The binder, a nanobody, covers a mostly helical surface of an Enterobacterales toxin, where acidic side chains lie beside aromatic and aliphatic ones and a short strand.

Target sequence: MYKLSELADEDIYNIASYTIRHFGVTQAKLYHENLAKVFELLAKNPELGAECNWICSDIRRFQYKKHGIYYITLSNDILISRVLHQSIDIDVQDFPEHE

Starting nanobody: EVQLVESGGGVVQPGGSLRLSCAASGFTVSRSTMYWYRQAAGIERELIASIFASGNTDYVDSVKGRFTISRDNSENTMYLQMNSLRAEDTGLYYCAKRKPGSVGFPGSSNPENFVWGQGTLVTVSS

Predicted complex (target, then binder):
């Protein structure tokens, strides 16, 4: 279905921590659950995200609320590479490769 | 196969220090997100410290400033340095690694989403 890179895992943790601090745990759980549903949607429909080959080869981007979800298509799955706030400078970010 | 083995627990007086170790196999600690949880009697495991693939760390308020998570790439081992220990720090301490195909909520103790060690007991008693 989908896999998370180690950096995407950290991105998601930071989103949840920020949301807990500013909006409370209930809002953080809701956002987290919805984010997981979006990952499953992208795994079933990998072409929903726009191609972003200028970042890395084969990477796609899907906007969800204030965050860009960056992923690559694998043979049977997708790899969620990063989940970054829309204001972040992408040029300075690391994007993990498959493996 | 991913395996985690905790050590370094023991009995210590209030105000004392301990260093816990989590020896890992089946993956490289230096580029992995890992966690320390603790479990007091009758309570669910609680997340206390995180170290991320980036090297960034995070702590719950009750241990911030007293505990330090770190890792040693040459020994493929994660550590928890615990200073200024208090009676309420007594419990079974676990290291954990989240499974790659799971999306867990931070602080969740859902055992299906993690690989756990066996735990190491810390007792803070005068």
């Amino acid at each position: 279905m989908y896999k998370l890179s180690e950096l995407a895992d950290e991105d998601i943790y930071n989103i949840a921590s920020y949301t807990i601090r500013h909006f409370g745990v209930t809002q953080a759980k809701l956002y987290h659950e919805n984010l997981a549903k979006v990952f499953e949607l992208l795994a079933k429909n990998p072409e929903l995200g726009a191609e972003c080959n200028w970042i890395c080869s084969d990477i796609r981007r899907f906007q969800y609320k204030k965050h860009g979800i960056y992923y690559i298509t694998l043979s049977n799955d997708i790899l969620i590479s990063r989940v970054l706030h829309q204001s972040i400078d992408i040029d300075v970010q690391d994007f993990p490769e498959h493996e | 196969e991913v395996q985690l083995v905790e050590s370094g627990g023991g009995v210590v007086q209030p105000g004392g220090s301990l260093r816990l170790s989590c020896a890992a196999s089946g993956f490289t600690v230096s580029r992995s997100t890992m966690y320390w949880y603790r479990q007091a009697a009758g309570i669910e495991r609680e997340l206390i410290a995180s170290i991320f693939a980036s090297g960034n760390t995070d702590y719950v308020d009750s241990v911030k400033g007293r505990f330090t998570i770190s890792r040693d790439n040459s020994e493929n081992t994660m550590y928890l340095q615990m200073n200024s220990l208090r009676a309420e720090d007594t419990g079974l301490y676990y290291c954990a690694k989240r499974k790659p195909g799971s999306v867990g909520f931070p602080g969740s103790s859902n055992p299906e989403n993690f690989v756990w060690g066996q735990g190491t007991l810390v007792t803070v008693s005068s």

At the start, the binder's CDR1 and CDR2 meet target E6, E10 and Y13, while CDR3 reaches target D9 and a largely hydrophobic patch. Numbering is sequential along each chain, not by an antibody scheme. Each mutant is made from the incumbent, the best design so far, and replaces it only by outranking it. All structures and outcomes here are computed predictions, untested by experiment.

## Mutant 1: R98F

Q: Is R98F enhancing, neutral or detrimental for affinity?

A: Detrimental, by prediction. In CDR3, R98 forms a salt bridge with target D9. Phenylalanine has no charge to offer that carboxylate, which may be why the mutant cannot be placed reliably.

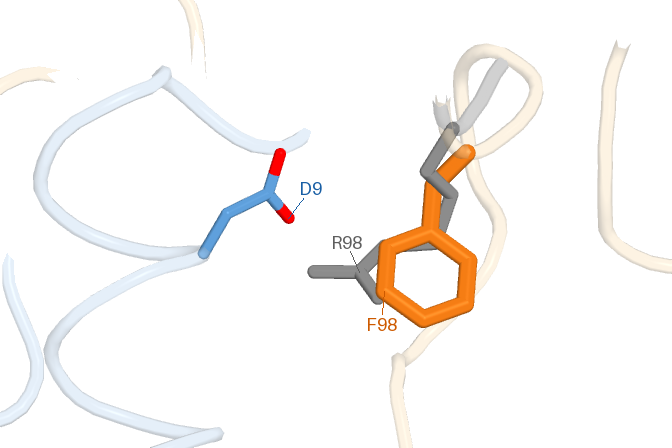
R98F beside target D9, with the old side chain gray, the new one orange and the target's residues blue. These views use one predicted model apiece and draw its polar contacts as dashes; the text goes by what most predictions agree on, which may be fewer bonds.

## Mutant 2: P100V

Q: I'm curious: does P100V leave the target bound more firmly?

A: No, about as firmly in the model. P100 in CDR3 only grazes target L4, and valine makes no lasting contact, so little seems at stake. Proline stays.

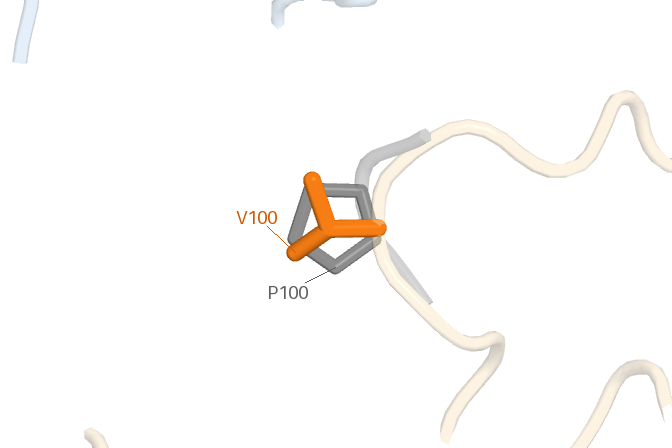
P100V, with no target residue near enough to draw.

## Mutant 3: S54G

Q: If built, would S54G beat the incumbent at binding?

A: Probably not; it is predicted to fall short. S54 in CDR2 hydrogen-bonds to target E10. Glycine removes the hydroxyl and may loosen the loop, and the binding pose becomes uncertain.

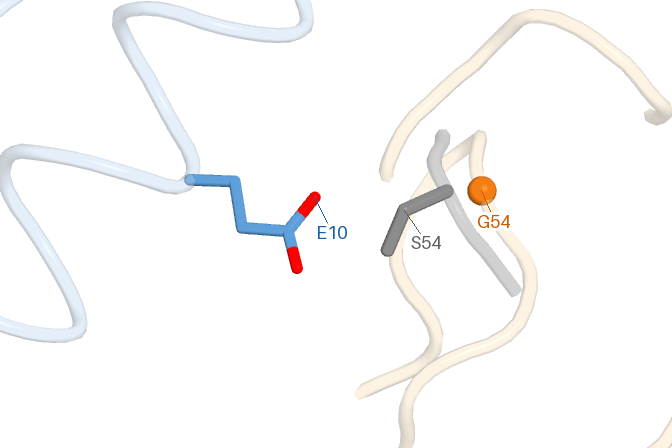
S54G laid onto the incumbent's pose, near target E10.

## Mutant 4: F105T

Q: Does the F105T mutant hold the target more tightly?

A: Seemingly not; its modelled grip loosens. F105 in CDR3 lies against target A16, I20, V25, A28, K29 and H32. Threonine is probably too small and polar to cover this patch, and no dependable pose emerges.

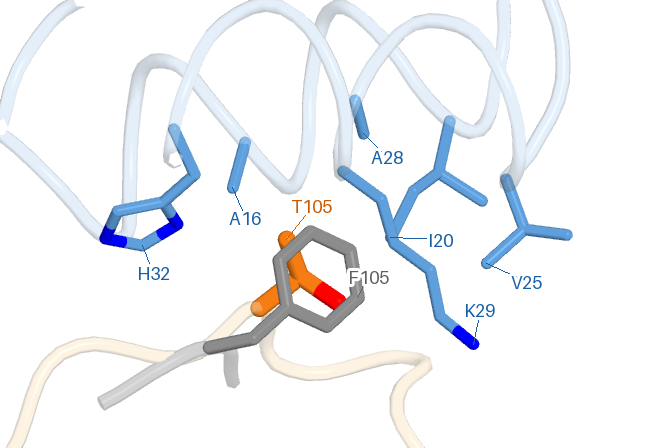
F105T among target A16, I20, V25, A28, K29 and H32.

## Mutant 5: G104D

Q: How would you classify G104D: enhancing, neutral or detrimental?

A: Neutral for predicted affinity. The backbone of G104 in CDR3 hydrogen-bonds to target H32, whereas aspartate merely brushes it. That bond appears dispensable here, though the incumbent keeps glycine.

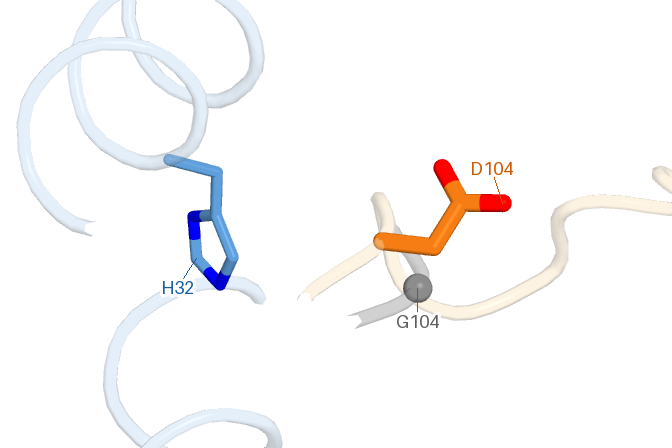
G104D next to target H32.

## Mutant 6: S54N

Q: In your view, does S54N bind the target more firmly than the incumbent?

A: No, less firmly, as computed. Serine's hydrogen bond to target E10 gives way to an unsettled pose. Asparagine can also donate hydrogen bonds, so this and S54G suggest that the site needs a small hydroxyl.

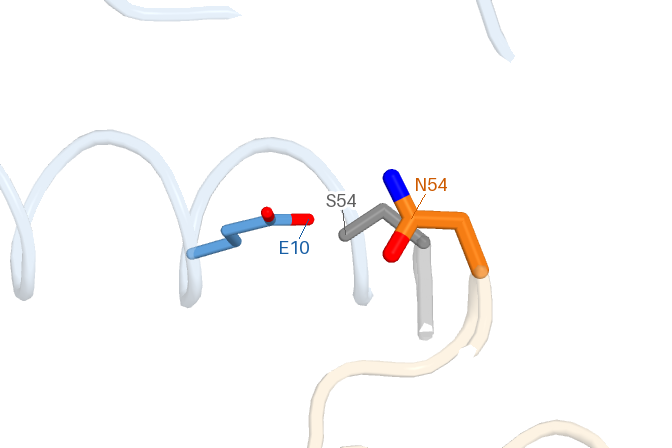
S54N next to target E10.

## Mutant 7: F52R

Q: Assuming F52R were made, would it outdo the incumbent?

A: Probably not; weaker binding is expected. F52 in CDR2 rests on target E10 and Y13. Arginine could in principle pair with the glutamate, but no convincing pose results, perhaps because the ring's packing is gone.

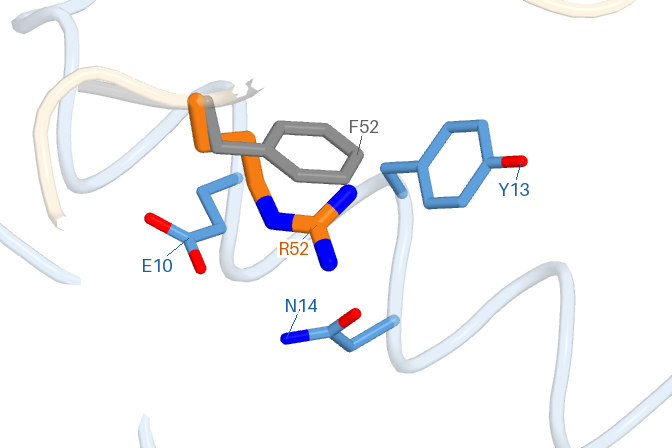
F52R laid onto the incumbent's pose, with target E10, Y13 and N14.

## Mutant 8: T33N

Q: Does T33N tighten the hold on the target?

A: Seemingly yes, and the predicted gain is large. T33 in CDR1 offers only a backbone hydrogen bond to target E6. Asparagine keeps it, packs against that residue, and adds hydrogen bonds to the target's E6 backbone and D9. Its amide seems well matched to this acidic stretch. Binder V103 also gains contact with target A36. This mutant becomes the incumbent.

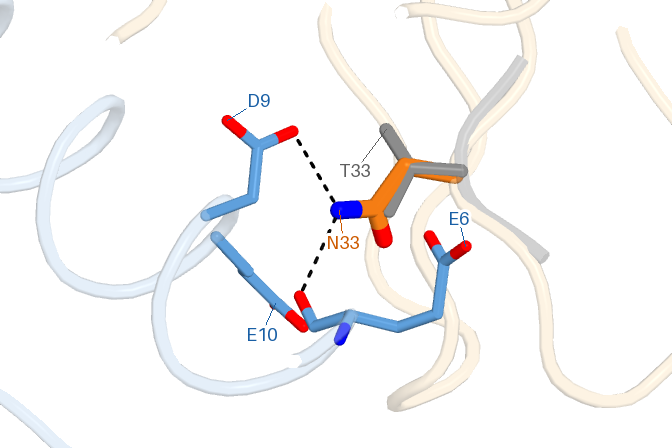
T33N with target E6, D9 and E10.

## Mutant 9: D58L

Q: Classify the effect of D58L on affinity: enhancing, neutral or detrimental?

A: Detrimental in the model. D58 in CDR2 hydrogen-bonds to target Y13. Leucine touches the tyrosine but cannot accept a bond from its hydroxyl, apparently a poor trade.

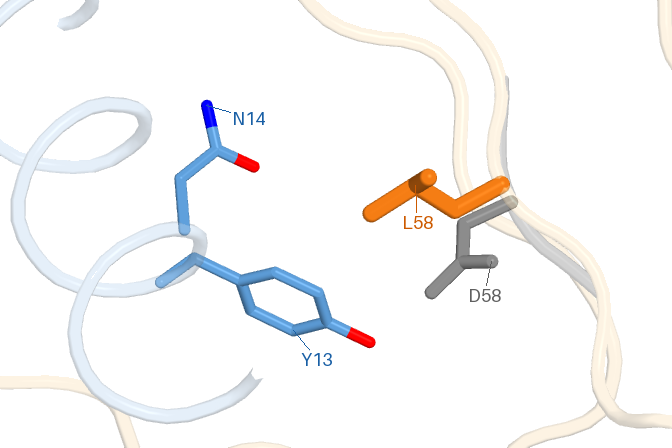
D58L near target Y13 and N14.

## Mutant 10: S102F+G107L

Q: I'd welcome your insight: does S102F+G107L secure the target more firmly?

A: Yes, more firmly, by prediction. In CDR3, S102 skims target L4 and F102 finds no steady partner. G107 has none either, but leucine lies across target Y13, A16, S17 and I20. Binder Y35 and L47 now meet target Y13, and binder P106 meets target I12, while binder P100 loses its backbone bond to target L4 and binder V103 leaves target A36.

Covering hydrophobic helix surface with leucine is a plausible cause, but neither change is tested alone. Both are carried forward.

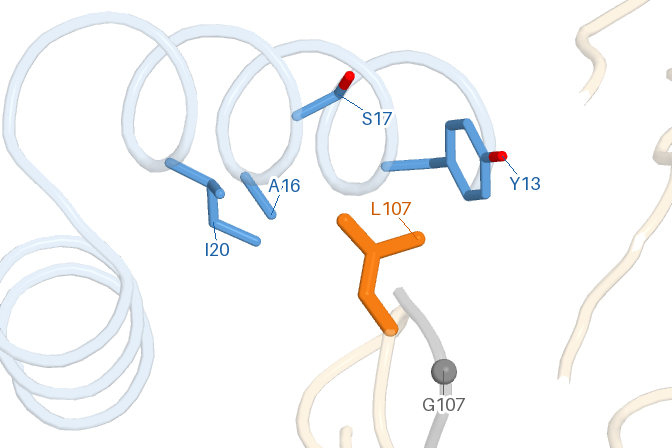
G107L against target Y13, A16, S17 and I20.

## Mutant 11: D58F

Q: Once built, would D58F bind better than the incumbent?

A: Probably not; it is computed to lag behind. Binder D58 now both packs against and hydrogen-bonds to target Y13. Phenylalanine, like leucine, offers only packing, again suggesting that the polar bond matters.

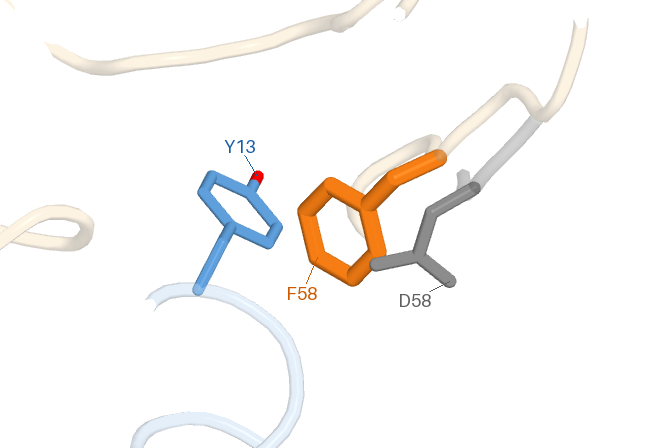
D58F beside target Y13.

## Mutant 12: N33R

Q: Does the N33R mutant grip the target more tightly?

A: Seemingly not; its predicted grip is far looser. Binder N33 hydrogen-bonds to target E6 and D9, and with arginine the complex has no reliable arrangement. The charge suits these acids, but the side chain is probably too long.

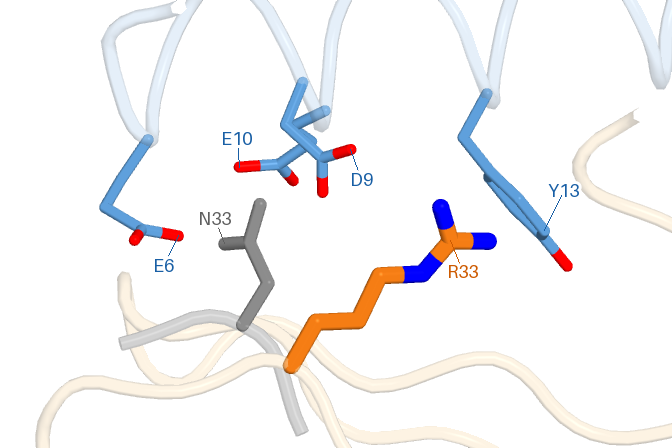
N33R among target E6, D9, E10 and Y13.

## Mutant 13: F52M

Q: Is the effect of F52M enhancing, neutral or detrimental?

A: Strongly detrimental to computed affinity. Methionine still touches target E10 and Y13, and binder S54 gains a backbone bond to that glutamate. However, packing is lost between binder N33 and target E6, and between binder Y35 and L47 and target Y13. The rigid ring may organize its neighbours as a flexible chain cannot.

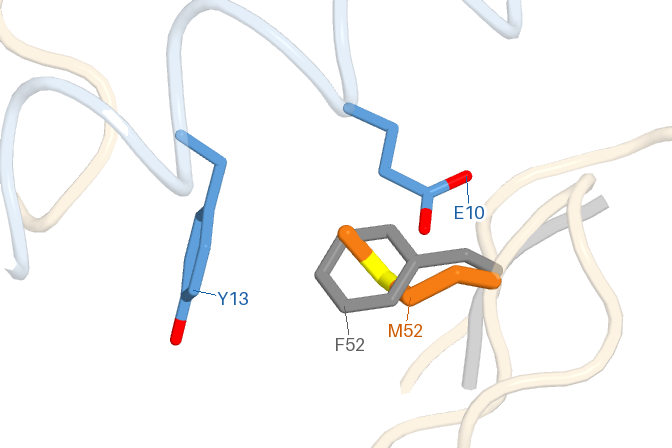
F52M with target E10 and Y13.

## Mutant 14: F52K

Q: I wonder, does F52K leave the target more firmly bound?

A: No, far less firmly in the prediction. Lysine retains contact with target E10 and Y13 but forms no salt bridge. Binder S50 loses its hydrogen bond to target Y13, binder D58 its packing there, and binder R98 its packing against target D9. Together with arginine and methionine, this points to a need for the ring.

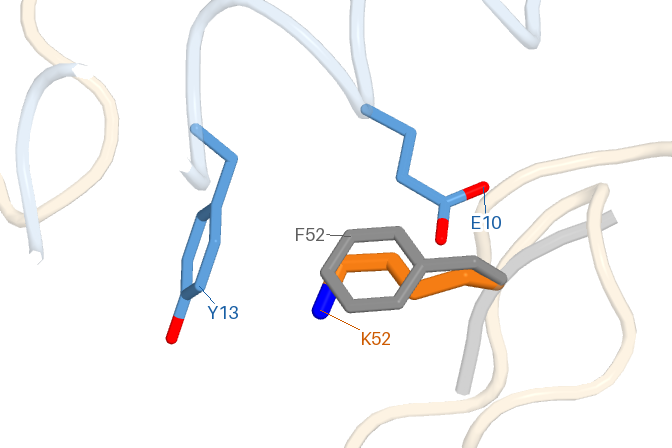
F52K with target E10 and Y13.

## Mutant 15: S50Y

Q: Supposing S50Y were built, would it beat the incumbent?

A: Probably not; it is expected to fall far short. S50 in CDR2 hydrogen-bonds to target Y13. Tyrosine does too and adds packing, but binder Y35 and L47 lose their packing on that residue, and binder G104 its bond to target H32. The bulk likely crowds an occupied site.

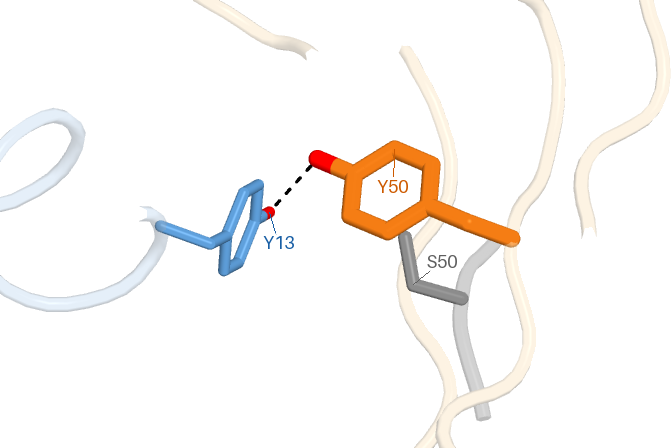
S50Y beside target Y13.

## Mutant 16: R98N

Q: Does R98N hold on to the target more tightly?

A: Seemingly not; the modelled hold weakens. A salt bridge and packing with target D9 shrink to a hydrogen bond. CDR3 contacts also shift: binder G104 and F105 lose backbone bonds to target H32, while new contacts reach target D9, I12 and V25. As with R98F, the long, charged side chain seems to be missed.

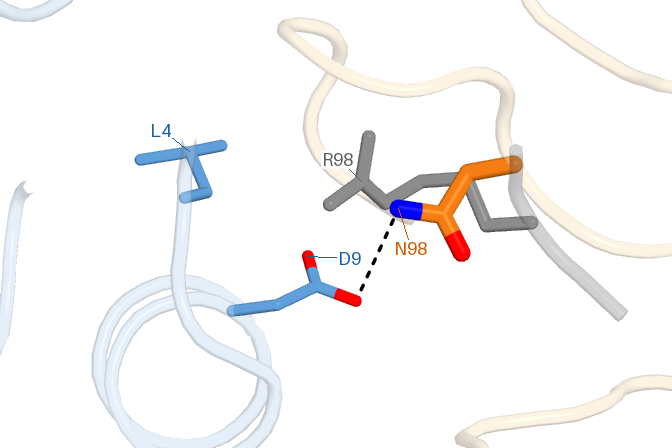
R98N near target L4 and D9.

## Mutant 17: N113G

Q: Which describes N113G: enhancing, neutral or detrimental?

A: Enhancing, for predicted affinity. Neither residue at this CDR3 position steadily touches the target, so direct contacts do not explain it. Glycine may let the loop settle differently: binder R98 gains a salt bridge with target E6, and both it and binder P100 bond to the backbone of target L4. Binder N33 gives up a bond to target E6, and binder F105 and P106 leave target I20 and I12, respectively. The change is kept.

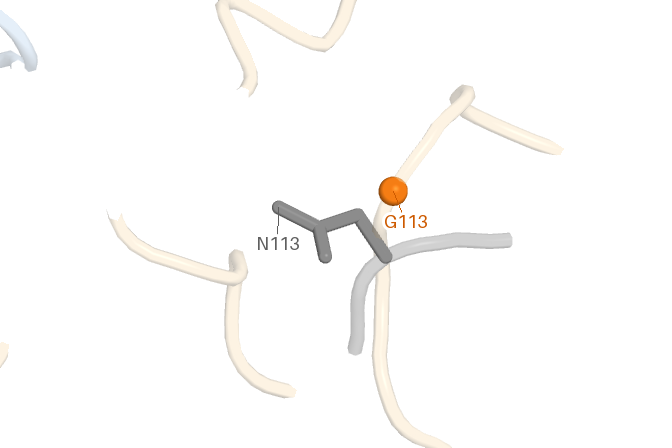
N113G, with no target residue close enough to show.

## Mutant 18: L107W

Q: What do you think: does L107W bind the target more firmly than the incumbent?

A: Yes, more firmly, as modelled. Leucine in CDR3 touches target Y13, A16 and I20, and tryptophan reaches target S17 as well. Binder F105 trades target A16 for V25, and binder L47 leaves target Y13. The broad indole plausibly covers the helix more fully. This mutant becomes the incumbent.

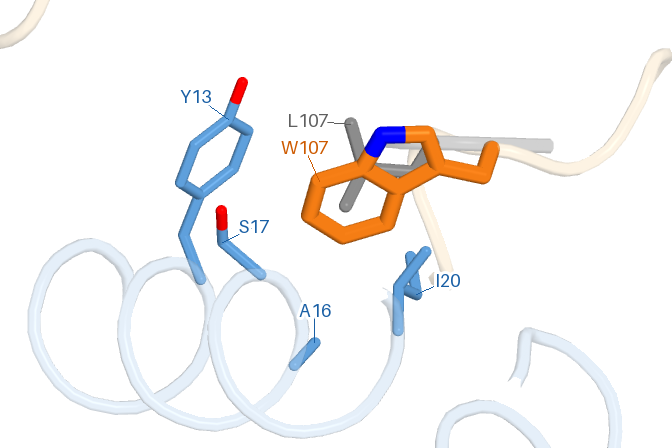
L107W against target Y13, A16, S17 and I20.

## What the target wants

The best design overall is T33N+S102F+G107W+N113G, which ranks far above the start and has a confidently predicted interface.

Final nanobody: EVQLVESGGGVVQPGGSLRLSCAASGFTVSRSNMYWYRQAAGIERELIASIFASGNTDYVDSVKGRFTISRDNSENTMYLQMNSLRAEDTGLYYCAKRKPGFVGFPWSSNPEGFVWGQGTLVTVSS

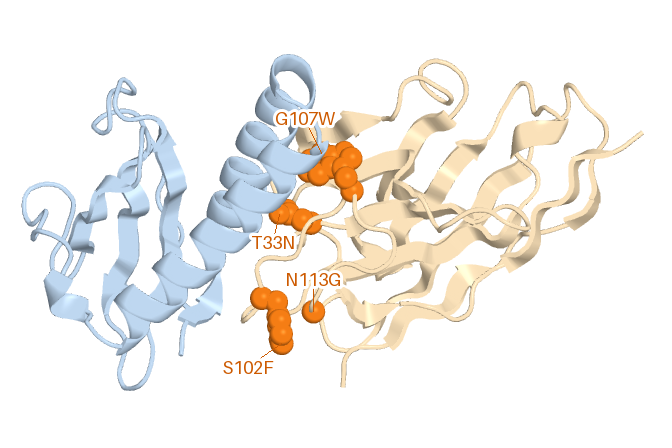
The final complex, with the target pale blue, the binder pale orange and side chains that differ from the start as orange spheres.

Facing target E6, D9 and E10, the predictions favor closely fitted polar partners on the binder: an amide at 33, arginine at 98 and a small hydroxyl at 54. Around target Y13, they favor an aromatic ring at binder position 52, a small hydrogen-bonding residue at 50 and a carboxylate at 58. Over the hydrophobic helical surface, they favor large aromatics at binder positions 105 and 107. Glycine at 113 appears to help indirectly.

The predictions argue against adding positive charge at binder positions 33 or 52 merely because the target is acidic there. They also disfavor swapping polar bonds for hydrophobic bulk at 58 or 98, crowding position 50, and giving up the rings at 52 or 105.